# Edits to a minibinder against APOBEC-3G

The binder covers a surface of the DNA dC->dU-editing enzyme APOBEC-3G formed by a charged helix, the partly hydrophobic loop that follows it, and a stretch near the C terminus. The binder has 80 residues and meets this surface mainly through its helices 3 and 4. All structures, and all gains or losses in binding, are computed rather than measured.

Target sequence: MEATPALEARPLMDEDTFHKNFSQELMPHKTYLCYEVELQEDDAWIPVDEFKGFLRNQGADTLEPRCHAELCLLELIPSWELDKERHYRVTCFISWSPCPDCASQLAAFLGKNSHLSLRVFASRIYTKLAGYETGLRQLQAAGAQITIMTSEEFEYCWKTFVDHQGTPFLPWADMDVNYQRQSMTLETILQNQEN

Starting binder sequence: GAEELAALSAAEQDGLVDRLIREKGRGDPEVARLYRTQKLYLREFRAIIASPRSSEAERRYARRLLYIFLDVIGEDLAYR

The two are predicted to dock like this:
């Protein structure tokens, strides 16, 4: 087992990478995913801090990427050896919502792993690939929560996953408007099976 | 990179975004809307940087965001 990188400073995202990838008005070509795990104890969610970090897709400029961020996470989870007699919630803050293939694989994974719940907070909806709407509905049908990030999630990610060196998070002006617009779009997608 | 684009005039920077609207936004109203929004943000960042009313912290933040936006705009222009 690798030494705990969190003790030597768990790898953190630099400030510019966070702004570039999570700002809703930019369209970066890479996807970043911040994840954390919580254990359900009675009425509370207890952080499992050793399973916290961020991932990105690999080979974004190749025709066959080695690992989409979401799929890299799915490969990582078994190594955590979570207790299947307990219940955990995995939270993902992702810069682009899952593509259809990733959504399908996430859904299948949840179906095989009833000890896990999944929450997905997306900065923006990825609409470039046909079938993205169906993929999001499939993921929701598998039990995942899917929502758009608010200022609360952006600030949380800044504090938790970014090497901010004490710089406070400053929200961009359109966060509330972007949330309202993209949430309405997402709600329409999740309720509409014939589009 | 971003340094070269940041040295351009405001009109030249806006022109780069106008190219993206024509080239990437054709037939895609959402992409066109996003680039138009980026142009408005560039204008806002430049205004904060130039304003005597801005604090030094506000200017530093606006400069960083301007560079970040221009960096992505440059990538989008080069991406094919």
């Amino acid at each position: 087992m690798e030494a705990t990188p969190a003790l030597e400073a768990r790898p953190l995202m630099d400030e510019d990478t966070f702004h570039k990838n999570f700002s809703q008005e930019l369209m970066p070509h890479k996807t970043y995913l911040c994840y954390e795990v919580e254990l359900q104890e009675d009425d509370a969610w207890i952080p499992v801090d050793e399973f916290k970090g961020f991932l990105r897709n690999q080979g974004a400029d190749t025709l066959e990427p080695r690992c989409h961020a979401e799929l890299c996470l799915l490969e990582l989870i078994p190594s955590w050896e979570l207790d299947k007699e307990r219940h955990y919630r995995v939270t993902c803050f992702i810069s682009w919502s899952p593509c259809p293939d990733c959504a399908s694989q996430l859904a299948a994974f949840l179906g095989k792993n009833s000890h896990l719940s999944l929450r997905v907070f997306a900065s923006r909806i990825y609409t470039k690939l046909a079938g993205y709407e169906t993929g999001l509905r499939q993921l929701q049908a598998a039990g995942a929560q899917i929502t758009i990030m608010t200022s609360e999630e952006f600030e949380y990610c800044w504090k938790t996953f970014v090497d901010h060196q004490g710089t406070p998070f400053l929200p961009w002006a359109d966060m509330d408007v972007n949330y309202q617009r993209q949430s309405m779009t997402l709600e329409t997608i999740l309720q509409n099976q014939e589009n | 990179g971003a340094e070269e684009l940041a040295a351009l005039s405001a009109a030249e920077q806006d022109g780069l975004v106008d190219r993206l609207i024509r080239e990437k936004g054709r037939g895609d109203p959402e992409v066109a809307r996003l680039y138009r929004t980026q142009k408005l943000y560039l204008r806002e960042f430049r205004a904060i940087i130039a304003s005597p009313r801005s604090s030094e912290a506000e200017r530093r933040y606006a400069r960083r965001l301007l560079y970040i936006f221009l960096d992505v705009i440059g990538e989008d222009l080069a991406y094919r």

Each design is made from, and compared with, the baseline, meaning the best design up to that point.

## F69Y

Binder F69, in helix 4, rests against target L26. With tyrosine here, predicted affinity improves over the starting design. Y69 still touches L26, while binder Y41 loses a hydrogen bond to the backbone of target D174, so the contacts do not explain the gain. F69Y is carried forward.

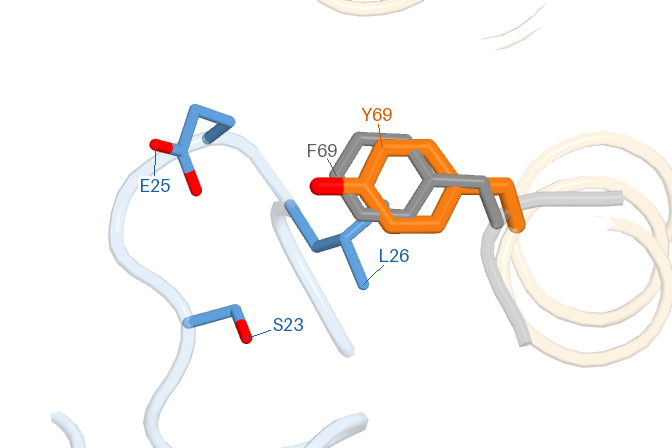
F69Y near target S23, E25 and L26, with the old side chain in gray, the new one in orange and target residues in blue. These views use one predicted model apiece and draw its polar contacts as dashes; the text counts only contacts that most of the models share.

## E30I

Binder E30, in helix 3, only grazes target R181. The edit amounts to a downgrade in predicted binding. I30 makes no lasting target contact, and added contacts at binder Y61 and I68 do not compensate. Isoleucine may be poorly suited to an edge position near a positive charge. The baseline keeps E30.

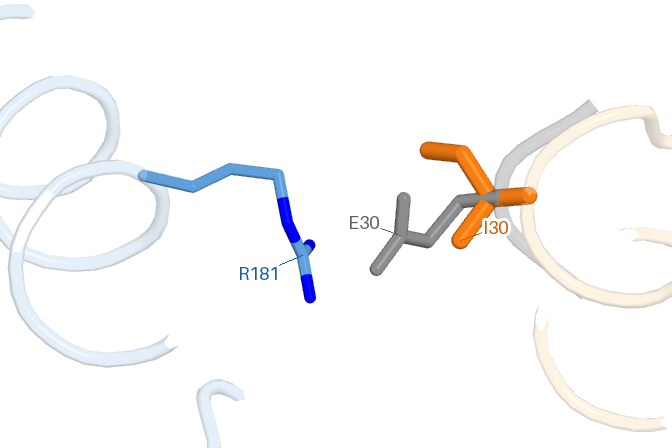
E30I beside target R181.

## L34W

Binder L34, in helix 3, lies against target E25 and M27. Modelled binding is greatly diminished by tryptophan at this position. The design cannot be placed reliably on the target, so its contacts are unknown. The indole ring is probably too large for the space leucine fills, and L34 stays.

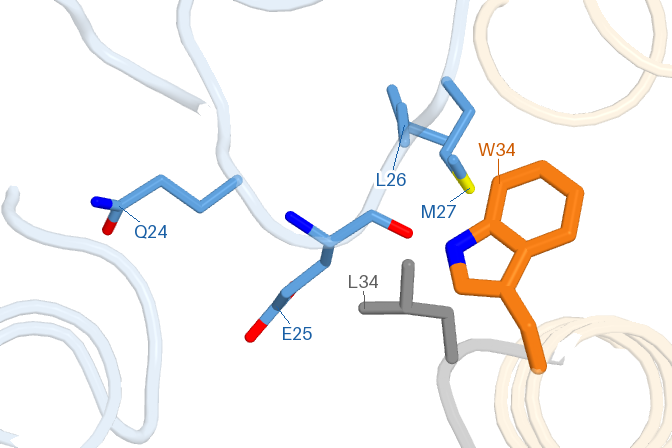
L34W with target Q24, E25, L26 and M27.

## Q38I

Binder Q38, in helix 3, hydrogen-bonds to the backbone of target E25 and sits against E25 and L26. Judged against the baseline, Q38I confers weaker predicted binding. I38 touches both residues, but its side chain cannot form the hydrogen bond, which is the likely cost. Binder R33 also loses contact with target R181. The edit is dropped.

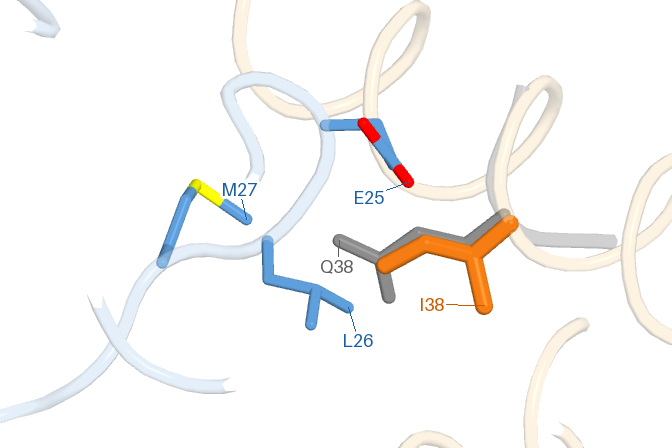
Q38I with target E25, L26 and M27.

## D76N

Binder D76, in helix 4, forms a hydrogen bond with target H29. Predicted affinity rises far above the baseline with asparagine here. N76 bonds instead to the backbone of target M27, and binder E75 gains a bond to the backbone of H29. Unlike a carboxylate, an amide can donate a hydrogen bond, which plausibly suits the exposed backbone of this loop. D76N joins F69Y in the baseline.

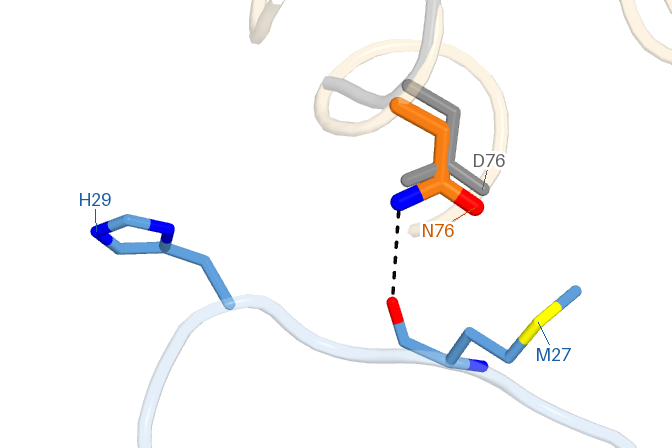
D76N beside target M27 and H29.

## D28G + Y69F + E75Y

Binder D28, in a loop, forms a salt bridge with target K128. Binder Y69 now hydrogen-bonds to target E25 and touches E25 and L26. Binder E75 pairs with target K20, lies against target H29 and bonds to its backbone.

Together the edits are a large downgrade to computed binding. No dependable bound structure emerges. Each edit removes a group that makes a polar contact, but the loss cannot be assigned to any one of them. None is kept.

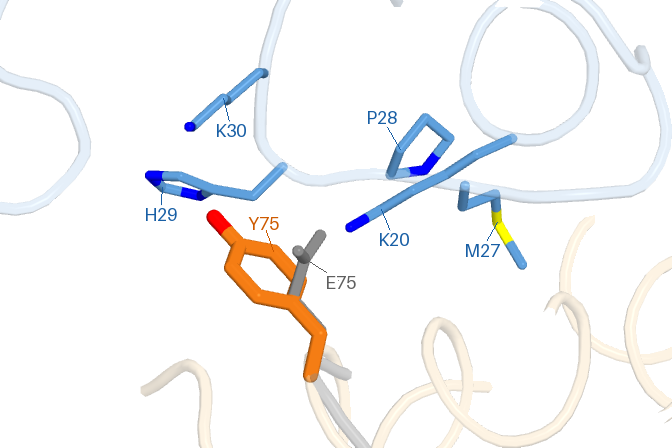
E75Y, overlaid on the earlier design's pose, with target K20, M27, P28, H29 and K30.

## E75F

Here binder E75, the partner of target K20 and H29, is edited alone. Predicted binding is sharply diminished. F75 still touches H29, but the salt bridge and backbone hydrogen bond are gone. Binder R33, Y35 and Y69 also lose interactions with target R181, M27 and E25, respectively, suggesting that the bulky ring shifts how the binder sits. The baseline keeps E75.

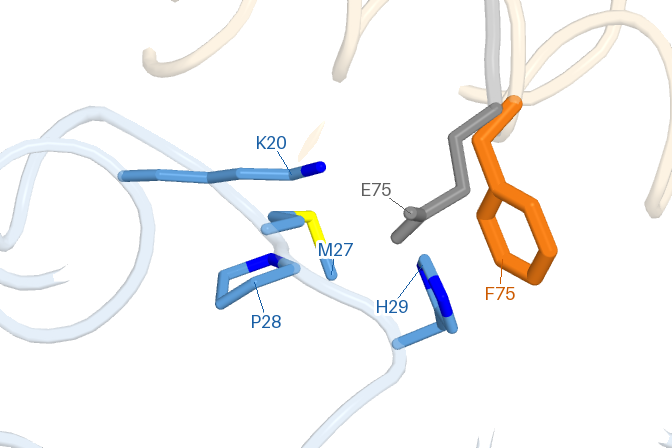
E75F with target K20, M27, P28 and H29.

## D28E + E30Q + Y41R

Binder D28 pairs with target K128, and binder E30 brushes target R181. Binder Y41, in helix 3, contacts target E25 and A173 and hydrogen-bonds to target D174. Relative to the baseline, the combination confers improved predicted binding.

R41 stays against E25 and forms salt bridges with both E25 and D174. E28 has no stable target contact, and Q30 still only brushes R181. Binder T37 gains packing against E25, while binder Y69 loses it. A positive charge between two target acids is a plausible source of the gain, although no design isolates it. All three edits enter the baseline.

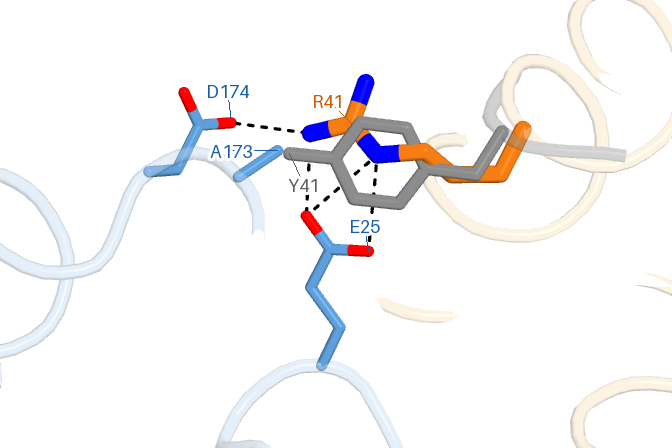
Y41R with target E25, A173 and D174.

## N76E

Binder N76 hydrogen-bonds to the backbone of target M27. With glutamate, predicted affinity falls below the baseline. E76 touches M27 without that bond, and binder E75 loses its bond to the backbone of target H29. Both acids tried at position 76 fare worse than asparagine, consistent with a preference for a neutral hydrogen-bond donor. N76 stays.

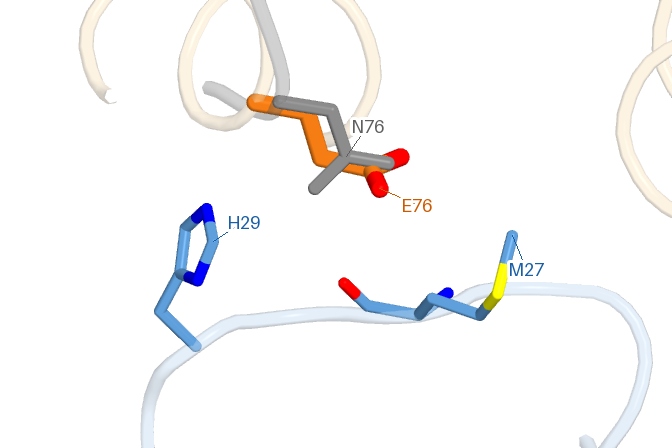
N76E beside target M27 and H29.

## R64L

Binder R64, in helix 4, forms salt bridges with target E15 and D16. Leucine represents a major downgrade to modelled binding. L64 scarcely reaches either acid, and binder R41 loses its salt bridge with target D174. This acidic patch appears to need a long, positively charged partner. The edit is dropped.

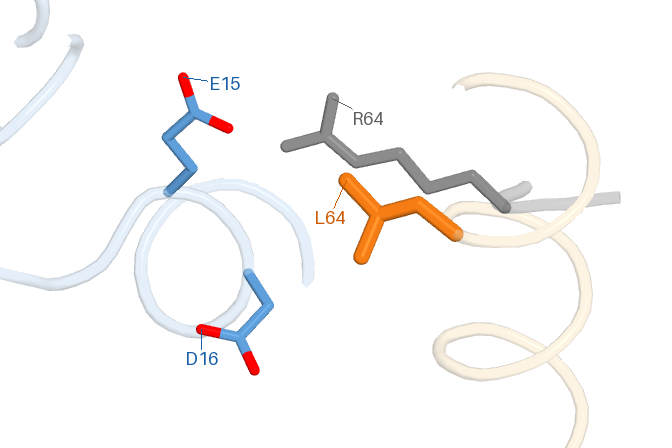
R64L beside target E15 and D16.

## L34H

This design puts histidine in place of binder L34, which rests on target E25 and M27. Binding is predicted to be much weaker. H34 keeps only the M27 contact, and binder V31 no longer reaches M27. A flat, polar ring probably fits this site less well than a branched aliphatic chain. The baseline is unchanged.

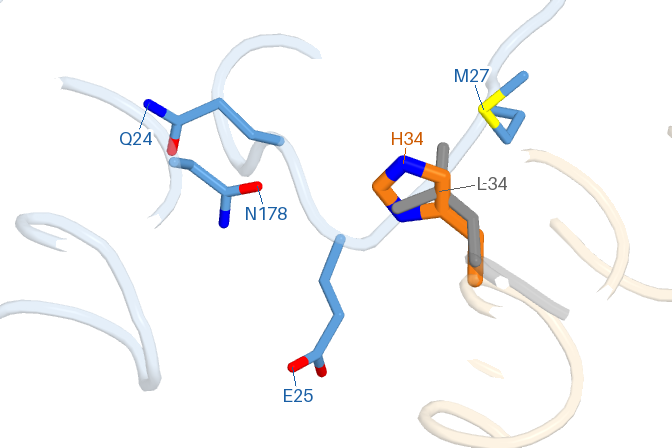
L34H with target Q24, E25, M27 and N178.

## E75D

The edit shortens binder E75, which pairs with target K20 and both touches target H29 and bonds to its backbone. Compared with the baseline, it confers essentially no change in predicted binding.

D75 remains against H29 but loses both polar interactions, while binder D71 gains packing against K20. Those two interactions therefore seem dispensable, and the penalty for phenylalanine more likely reflects its bulk or lack of charge. The baseline retains E75.

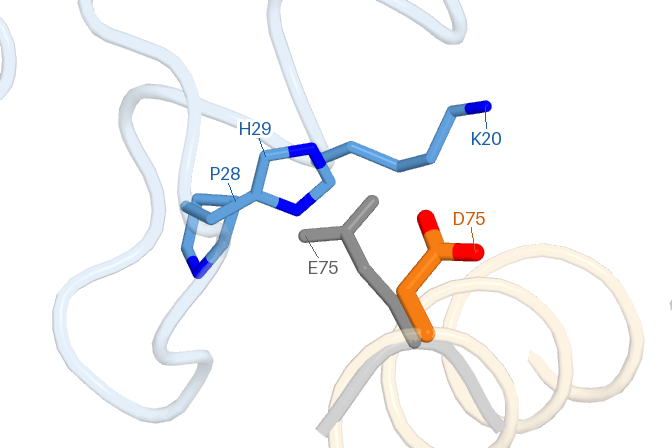
E75D with target K20, P28 and H29.

## Q38Y + R64H + N76I

Binder Q38 and N76 hydrogen-bond to the target backbone at E25 and M27, respectively, and binder R64 pairs with target E15 and D16. With all three replaced, predicted affinity drops far below the baseline. The bound arrangement is too uncertain to show contacts. Other single edits at each position are also unfavorable, so all three may contribute, but their shares are unknown. None is carried forward.

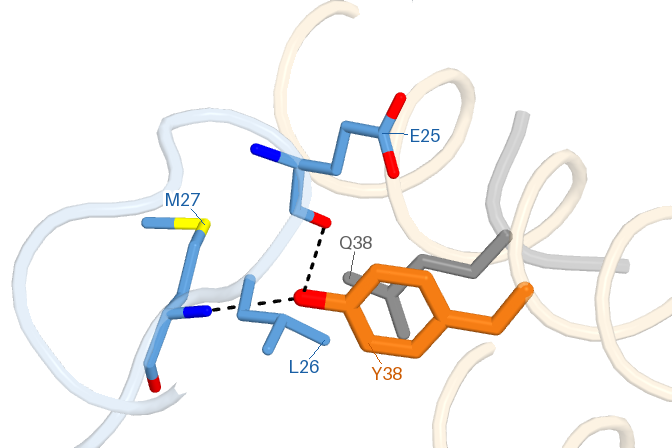
Q38Y with target E25, L26 and M27.

## R41P + I68L + V72I

Binder R41 bridges target E25 and D174. In helix 4, binder I68 lies against target D16, H19 and K20, and binder V72 against target K20 and L26. The set is a severe downgrade to expected binding.

The design finds no well-defined position on the target. Proline removes the positive charge and may distort helix 3, while the other two edits reshape side chains that pack directly against the target. These effects cannot be separated, and the baseline stands.

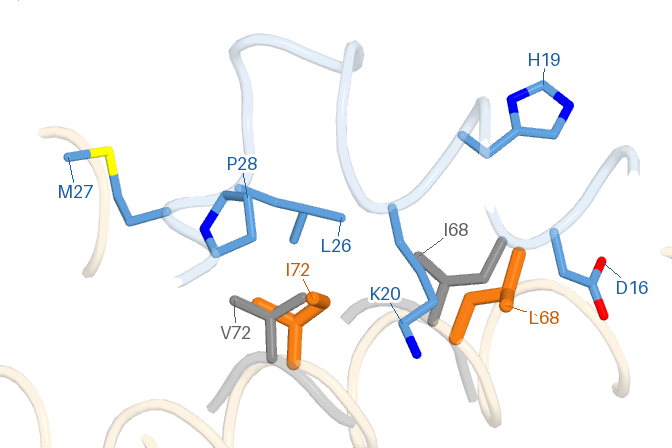
V72I and I68L with target D16, H19, K20, L26, M27 and P28.

## L34M

Here methionine replaces binder L34 at its contact with target E25 and M27. Computed binding is diminished. M34 keeps both contacts, but binder V31 and Y35 lose theirs with M27. The longer, unbranched chain may disturb the packing around that residue, though the penalty is milder than for either ring tried here. L34 is retained.

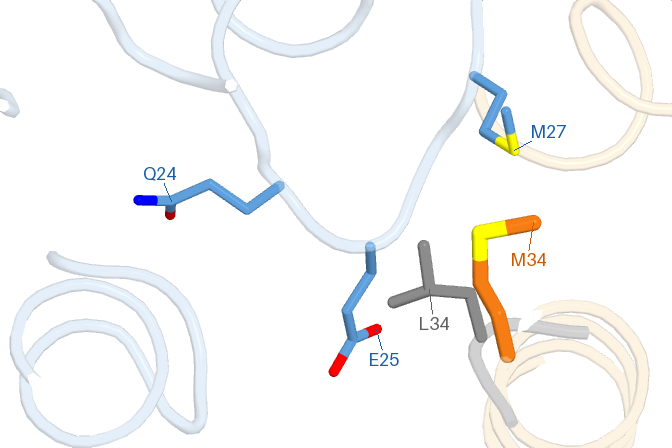
L34M with target Q24, E25 and M27.

## The best design and what the target favors

The best design carries D28E + E30Q + Y41R + F69Y + D76N. It is predicted to bind far better than the start, and its interface is modelled with confidence.

Final binder sequence: GAEELAALSAAEQDGLVDRLIREKGRGEPQVARLYRTQKLRLREFRAIIASPRSSEAERRYARRLLYIYLDVIGENLAYR

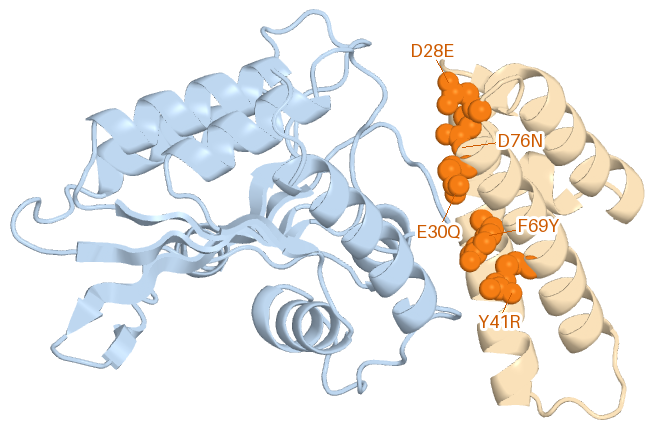
The final complex, with the target in pale blue, the binder in pale orange and side chains that differ from the start as orange spheres.

The predictions favor a close fit around target E25, L26 and M27. Binder V31, L34 and Y35 gather around M27, with leucine preferred at position 34, while binder Y69 and V72 cover L26. Tyrosine is favored over phenylalanine at position 69 and hydrogen-bonds to E25 in the final model. Neutral amides at binder positions 38 and 76 engage the backbone of the same loop.

Around this center, the predictions favor complementary charge. Binder R64 meets target E15 and D16, and binder R41 meets target E25 and D174, although support for R41 comes only from combined edits. Binder I68 lies along the target helix, and binder D71 and E75 pair with target K20, with either acid serving at position 75.

The changes to avoid, according to the predictions, are rings or methionine at binder position 34, an aromatic at 75, an acid at 76, and aliphatic replacements for the polar side chains at 30, 38 and 64.